The target is the antitoxin Xre/MbcA/ParS-like toxin-binding domain-containing protein from Andreprevotia lacus.

Target sequence (possibly one domain of the protein): MNLAENSAAELASMQAQARQSVFADGDWLSTAQVAKFAGLGASSRQAQRWKRAGRLFAVRSKGRDYFPAYGLDAQHDHRPLPALAEVLRLLAGNKTAWQVAIWFSSANSFLGGKRPKDLLATAPDHVIAAAEDELVGPVHG

Starting minibinder, 75 residues: MEELEKAVKLLIEYGLDNEPNKEILKYIVKLGYVDKAFDIIEKLPFKSPKEREKFLDKFNNRSEEYSEELEEELQ

Predicted complex (target, then binder):
Amino acid sequence: MNLAENSAAELASMQAQARQSVFADGDWLSTAQVAKFAGLGASSRQAQRWKRAGRLFAVRSKGRDYFPAYGLDAQHDHRPLPALAEVLRLLAGNKTAWQVAIWFSSANSFLGGKRPKDLLATAPDHVIAAAEDELVGPVHG
Amino acid sequence: MEELEKAVKLLIEYGLDNEPNKEILKYIVKLGYVDKAFDIIEKLPFKSPKEREKFLDKFNNRSEEYSEELEEELQ
């Protein structure tokens, strides 16, 4: 057993634990569940169309796509929150879907230690600003 | 859903790149049975959980492609 193999296994284990923690921490919806919440037939692929349009994102677990409930607007027929599209536009170039999910679930210093997922509906401009801050390189000054 | 289960077994046995199976999957997409087919795949035996996961990943990607094609045809 060599150090490089041990380090790779440790990183894989930490990534799996982070994904499991994120997945357990919220409501993650199948394509059919998103359709049901939006008042569509269970066979509807609307969640996938929203994903292709950049209005929603999914993580893939065991071959199936799951969509975050926190990205849906309970006040407007469970359609994607408009701010989510802007955050995805800002982050997707540099983050995988799981990294985006982790970012949303993590305490964020720009947001005063709050999690972006908890503010997306109520303070969307603050979450967008946090995503812009995430893209900024080393701090000037 | 005996007919859907038989269709899914063909997808598994001969693969998603098999030409008749491409048409079978397009039909499953057109009829709106993708999630039901997904549930059947999860119940059927595979050589290993990893092989089921690999098949499901490809099945999901192909279903999305065919769904997009169908939307383009309908305008």
């Amino acid at each position: 057993m060599n150090l490089a193999e041990n380090s790779a296994a440790e990183l894989a284990s930490m990534q799996a634990q982070a994904r499991q923690s994120v997945f357990a921490d919220g409501d993650w919806l199948s394509t059919a569940q998103v359709a049901k919440f939006a008042g569509l037939g269970a066979s509807s692929r609307q969640a996938q169309r929203w994903k292709r349009a950049g209005r929603l994102f999914a993580v893939r677990s065991k071959g199936r796509d799951y969509f975050p409930a926190y990205g849906l607007d309970a006040q407007h027929d469970h359609r994607p929150l408009p701010a989510l599209a802007e955050v995805l536009r800002l982050l997707a170039g540099n983050k995988t879907a799981w990294q985006v999910a982790i970012w949303f679930s993590s305490a964020n210093s720009f947001l005063g230690g709050k999690r972006p997922k908890d503010l997306l509906a109520t303070a969307p401009d603050h979450v967008i600003a946090a995503a812009e801050d995430e893209l900024v390189g080393p701090v000037h000054g | 859903m005996e007919e859907l289960e038989k269709a899914v077994k063909l997808l598994i046995e001969y693969g998603l790149d098999n030409e008749p199976n491409k048409e079978i999957l397009k039909y499953i997409v057109k009829l709106g049975y993708v999630d039901k087919a997904f549930d059947i795949i999860e119940k059927l035996p595979f050589k290993s959980p990893k092989e089921r996961e690999k098949f499901l990943d490809k099945f999901n990607n192909r279903s999305e492609e065919y769904s997009e094609e169908l939307e383009e045809e309908l305008q």

Nothing here was measured experimentally; all structures and binding effects are computational predictions.

The first trial made the substitution K50L in helix 4 of the binder, and it ranked lower than the starting design. Leucine replaced a flexible, positively charged side chain with a hydrophobic one. Neither version could be placed reliably on the target, so there were no contacts to explain the difference. The starting design remained the parent sequence.

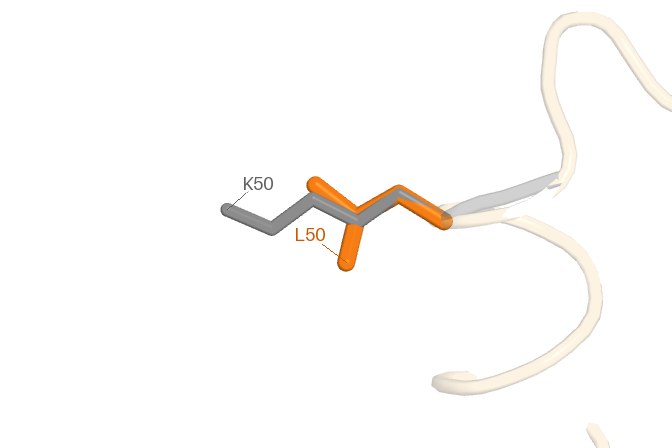
K50L, with the old binder laid onto the new pose, the old side chain in gray and the new in orange; target residues, blue in the close-ups, are too distant to appear here. Only one of the repeated predictions is pictured each time, with dashes for its possible hydrogen bonds; the text counts only contacts that most of the models share.

S67K, also in helix 4, was predicted to bind worse than the parent sequence. A small hydroxyl side chain became a long, positive one, and the binder still had no well-defined position on the target. The added charge may have been unwelcome, but no specific repulsion could be identified.

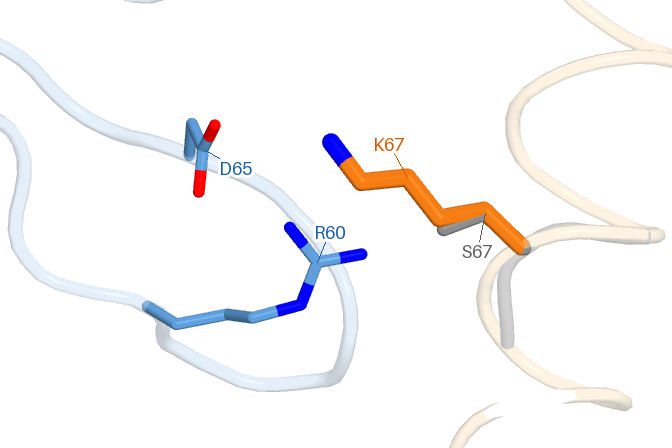
S67K with target R60 and D65, the old binder laid onto the new pose.

Next came F38Y in helix 3, and the predicted effect was negative. Tyrosine keeps the aromatic ring and adds a hydroxyl, which is costly to bury without a hydrogen-bond partner. Whether that mattered here was unclear, because the binding mode was uncertain with either residue. F38 stayed.

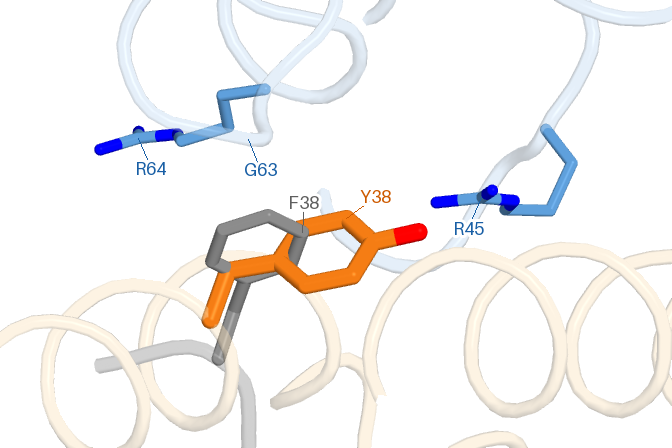
F38Y with target R45, G63 and R64.

With D35T, in the same helix, the design ranked lower. Threonine removed a negative charge and introduced a beta-branched side chain, which helices generally accommodate poorly. Either could have contributed, although the models again gave no dependable arrangement of the two proteins.

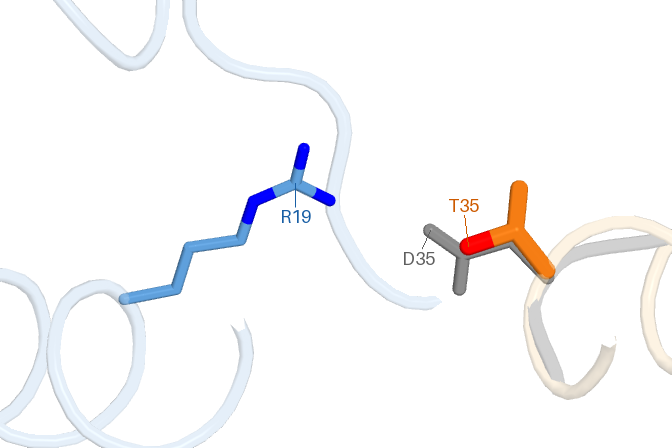
D35T with target R19, the old binder laid onto the new pose.

D35E was tried at the same position, and the modelled interaction got stronger. Whereas the parent sequence had no settled binding mode, this variant docked in a defined way. Binder E35 formed salt bridges with target R45 and R64, made a backbone hydrogen bond to that same R64, and lay against target A32.

Glutamate has the charge of aspartate with one more methylene, and the extra reach probably let it engage both arginines. That reading fits all three residues seen here: threonine lacked the charge, aspartate had it on a short side chain, and glutamate had both charge and length. Glutamate is also the best helix former of the three. The D35E variant became the parent sequence.

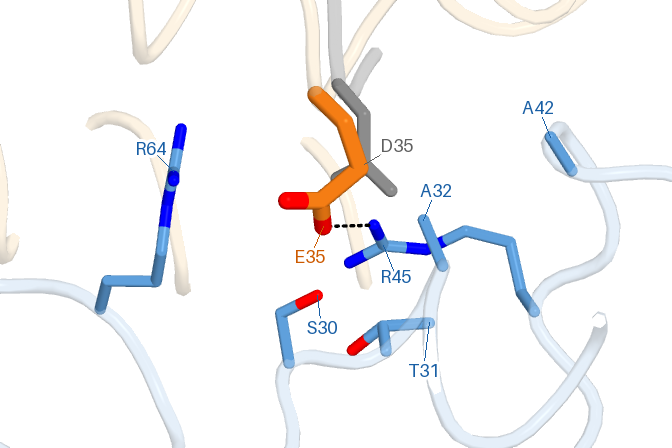
D35E with target S30, T31, A32, A42, R45 and R64.

The following trial, N60Y in helix 4, was predicted to destabilize the complex considerably. Binder N60 had rested against R60 on a strand of the target, and with tyrosine the binder could no longer be positioned with confidence. A large aromatic ring may simply not have fitted where the compact amide sat. Asparagine was kept.

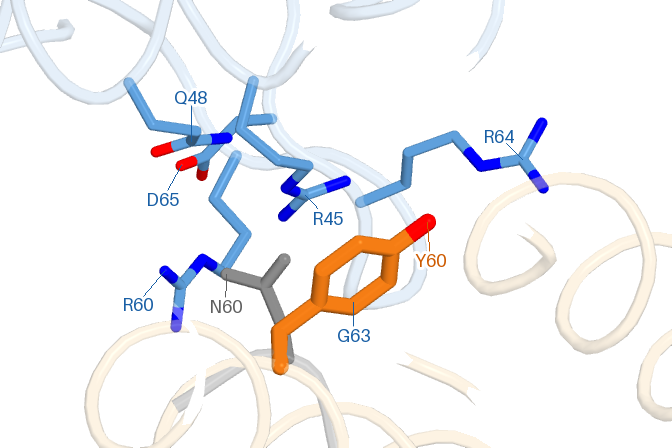
N60Y with target R45, Q48, R60, G63, R64 and D65, the variant laid onto the earlier design's pose.

L56F, one helical turn away, ranked lower than the parent sequence. Binder L56 had been in contact with G63 in a target loop, and phenylalanine left the docking uncertain. Glycine has no side chain, so a residue lying against it meets the backbone directly. Leucine presumably matched that surface better than a bigger, rigid ring could.

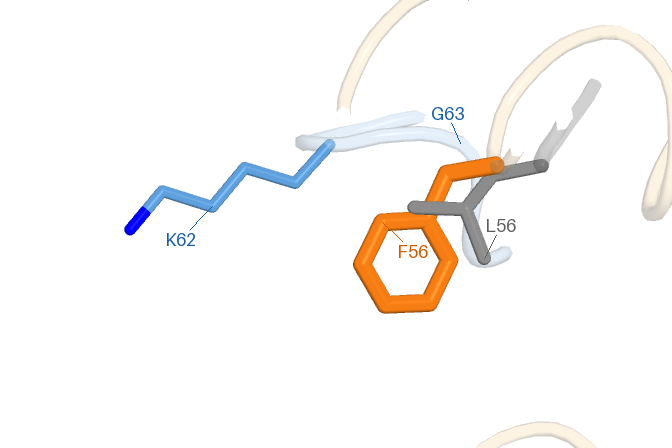
L56F with target K62 and G63.

For E71D, toward the end of helix 4, the predicted effect was positive. The residue's own partners did not change: like glutamate, aspartate leaned on target R49 and formed salt bridges with target R49 and R52. The gains appeared elsewhere. Binder N60 acquired a hydrogen bond to the backbone of target G63, and binder E64 formed a salt bridge with target R52.

One interpretation is that the shorter acid kept its pairing with the two arginines while letting helix 4 settle into a more favorable position. Position 35 had preferred the longer acid, so the better length evidently depended on the site. E71D joined D35E in the parent sequence.

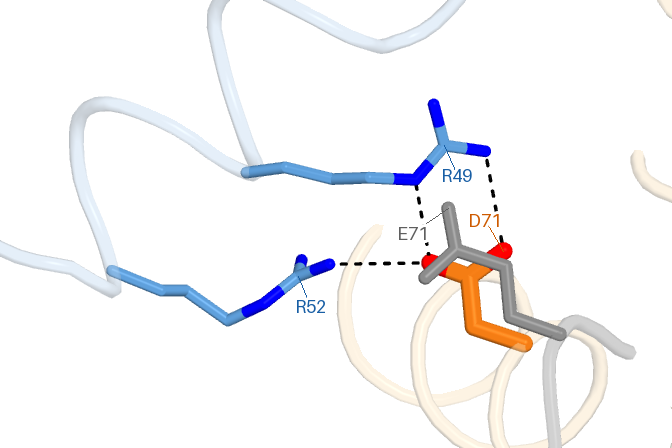
E71D with target R49 and R52.

L31Q changed a residue in helix 2, and the design was predicted to bind much worse. Binder L31 had made no consistent contact with the target, yet the defined binding mode disappeared with glutamine. No lost interface contact at this position accounts for that. The leucine may have helped hold the binder's own helices together, a job for which a polar amide is poorly suited. It was retained.

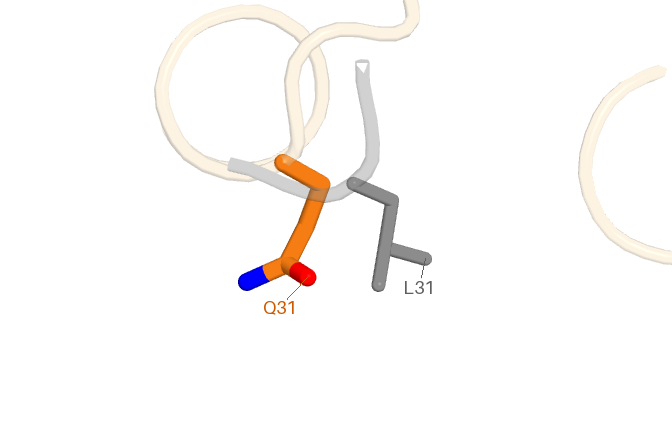
L31Q, with no target residue near enough to be drawn.

With N60H, the modelled interaction got much weaker. In the current parent sequence, binder N60 touched target R60 and hydrogen-bonded to both target D65 and the backbone of target G63. The histidine variant had no reliable placement on the target.

Histidine can donate and accept hydrogen bonds, but its ring is larger than an amide and holds the polar atoms in different places. Together with the tyrosine result, this suggested a confined site where polarity alone was not enough, and where the size and geometry of asparagine mattered.

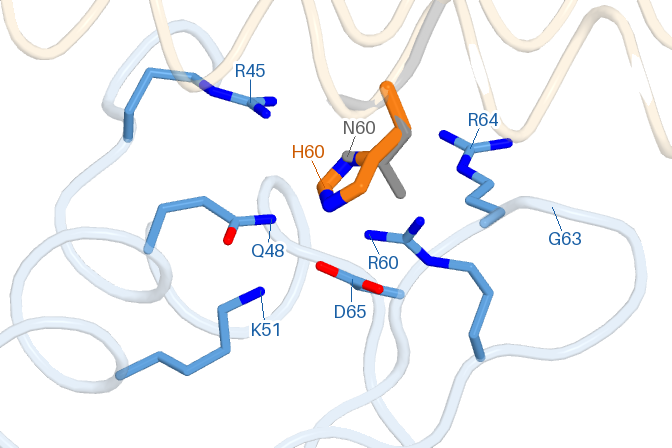
N60H with target R45, Q48, K51, R60, G63, R64 and D65, the variant laid onto the earlier design's pose.

D71Q ranked far lower than the parent sequence. Binder D71 had been paired with target R49 and R52; neutral glutamine could not form those salt bridges, and the predicted docking became unreliable. Glutamine is about as long as glutamate, which had supported a defined complex here, so the missing charge was the likelier cause. Charge appeared to be the main requirement at position 71, with length a refinement. D71 stayed.

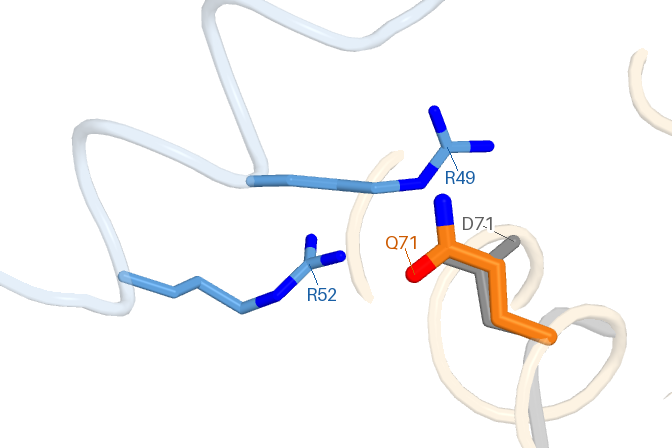
D71Q with target R49 and R52, the variant laid onto the earlier design's pose.

The substitution L56I was predicted to bind far worse. Leucine had been lying against target G63, whereas the isoleucine variant found no dependable position on the target. The two residues are isomers with similar hydrophobicity, but isoleucine branches next to the backbone. That could have altered the fit against the target loop or made helix 4 less stable. As with phenylalanine, being hydrophobic was not sufficient.

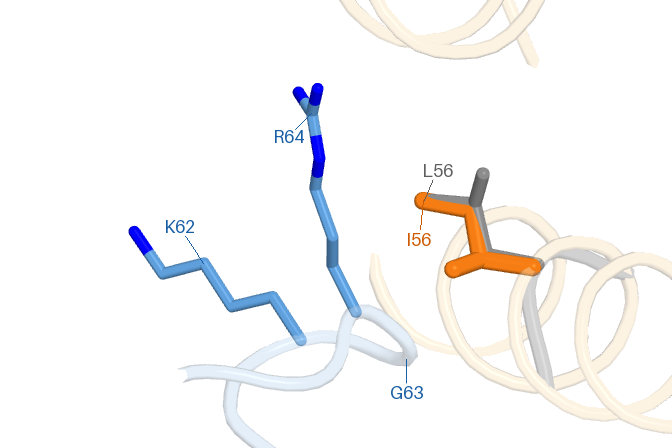
L56I with target K62, G63 and R64, the variant laid onto the earlier design's pose.

E73L, near the C-terminus of helix 4, was predicted to stabilize the complex substantially. Neither glutamate nor leucine had a lasting contact with the target at this position. The one contact gained was some distance away, a hydrogen bond between binder N60 and target R60.

The effect was therefore probably indirect. Leucine favors helices and might have improved packing within the binder, steadying the helix that carries N60 and D71, but the contacts alone do not explain so large a gain. E73L was carried forward alongside D35E and E71D.

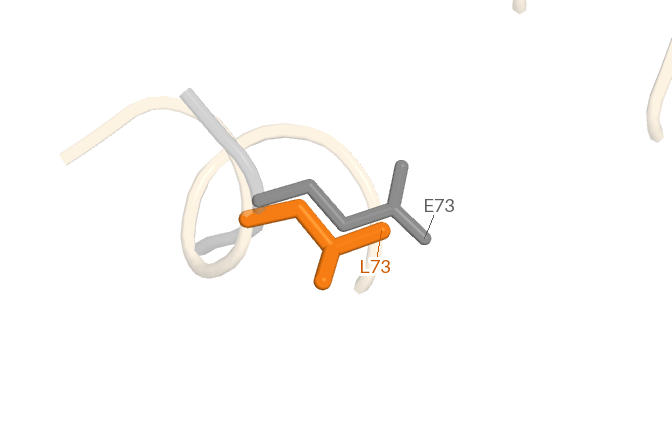
E73L, with no target residue within drawing range.

L56H was then tried on this parent sequence, and its predicted effect was strongly negative. Histidine kept the contact with target G63 and added a hydrogen bond to the backbone of target K62. Meanwhile, binder N60 lost its hydrogen bond to target R60.

The new bond apparently did not make up for replacing leucine, perhaps because the ring shifted the neighboring turn of the helix. An aromatic residue, a beta-branched isomer and a polar ring had now all ranked below leucine, which pointed to a preference for its particular shape.

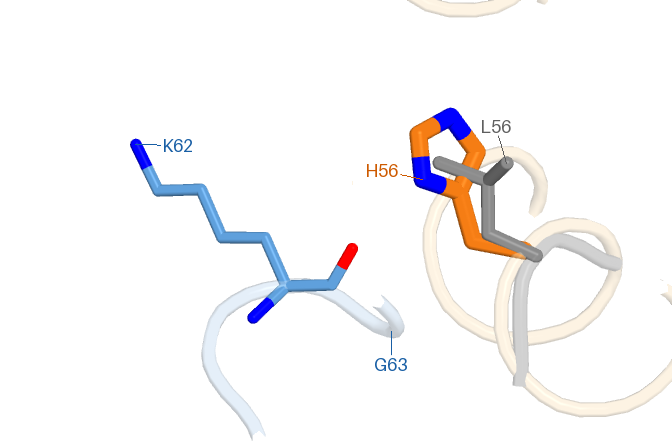
L56H with target K62 and G63.

With E64V in helix 4, the design ranked much lower. Binder E64 touched target Q48, and its earlier salt bridge to target R52 no longer appeared in the parent model. Valine kept the Q48 contact, but there were losses on both sides: binder N60 gave up its hydrogen bonds to target R60 and D65, and binder D71 lost its salt bridge to target R52.

Position 64 lies between those two binder residues on the same helical face. A short, beta-branched valine may have disturbed the helix or its seating, and it also removed a negative charge from an arginine-rich neighborhood. The parent sequence was unchanged.

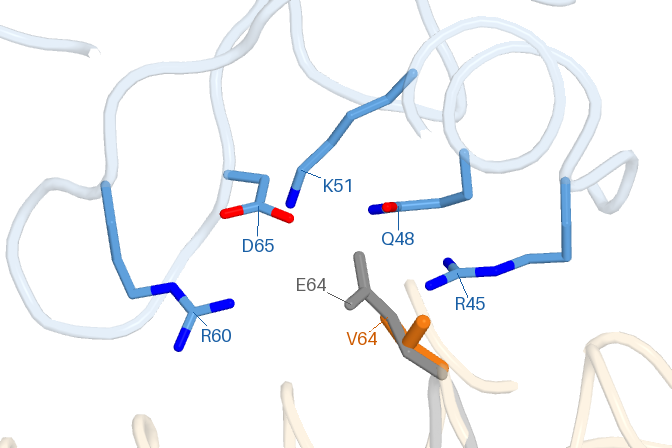
E64V with target R45, Q48, K51, R60 and D65.

For D39P, in helix 3, the modelled interaction became far weaker. Binder D39 had formed a salt bridge with target R64, while proline made no persistent target contact. Binder E35 also lost its backbone hydrogen bond to target R64, and binder N60 lost its hydrogen bonds to target R60 and D65. A new backbone hydrogen bond between binder D57 and target R60 did not compensate.

Proline lacks the backbone NH needed for helical hydrogen bonding, so it probably distorted helix 3 as well as removing the charge. This trial could not separate the two effects, and D39 was kept.

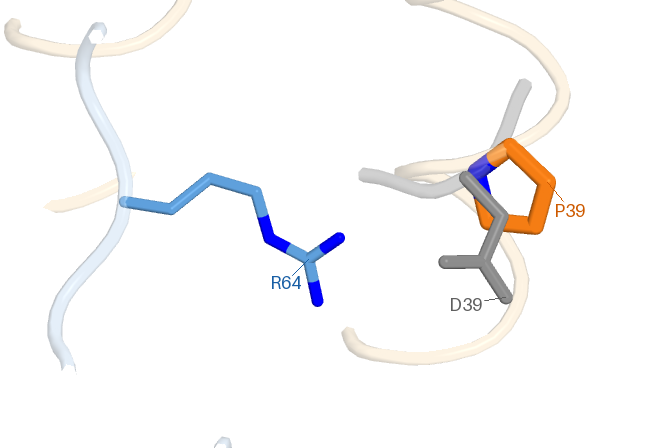
D39P with target R64.

The best design overall carried D35E, E71D and E73L. It ranked far higher than the starting design and had a confidently predicted interface.

Final sequence: MEELEKAVKLLIEYGLDNEPNKEILKYIVKLGYVEKAFDIIEKLPFKSPKEREKFLDKFNNRSEEYSEELDELLQ

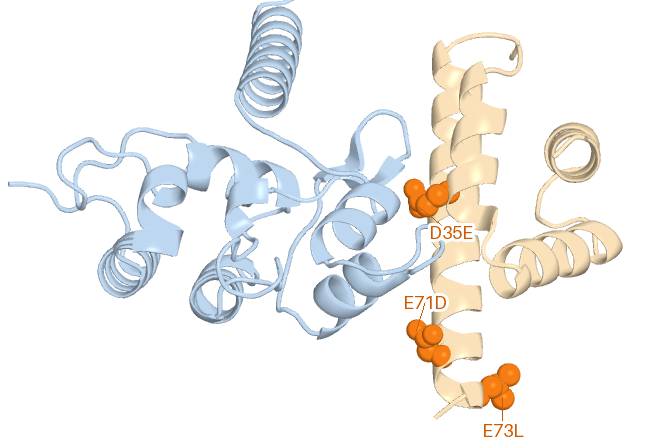
The final complex, with the target in pale blue, the binder in pale orange and the side chains that differ from the start as orange spheres.

For this target, the predictions favor an acidic binder face built from two helices and set against a cluster of arginines. On binder helix 3, they favor glutamate at 35, which bridged target R45 and R64 and touched T31 and A32. Binder D39 and E42 also paired with target R64, while binder F38 lay against it and V34 against target R45.

On binder helix 4, they favor leucine at 56 against target G63, and a compact asparagine at 60 that hydrogen-bonds to target R60, D65 and the G63 backbone. Glutamate is preferred over valine at 64, beside target Q48, and position 71 calls for an acid, preferably aspartate, to pair with target R49 and R52. Binder E53 met target K62, D57 and N61 engaged target R60, and E68 met target R52, although none of these was varied. Away from the interface, leucine is favored at binder positions 31 and 73, possibly because it supports the fold.

The predictions argue against removing the acids at 35, 39, 64 and 71, putting rings at 56 or 60, adding a hydroxyl to F38, and introducing proline or beta-branched residues at the interface positions where they were tried.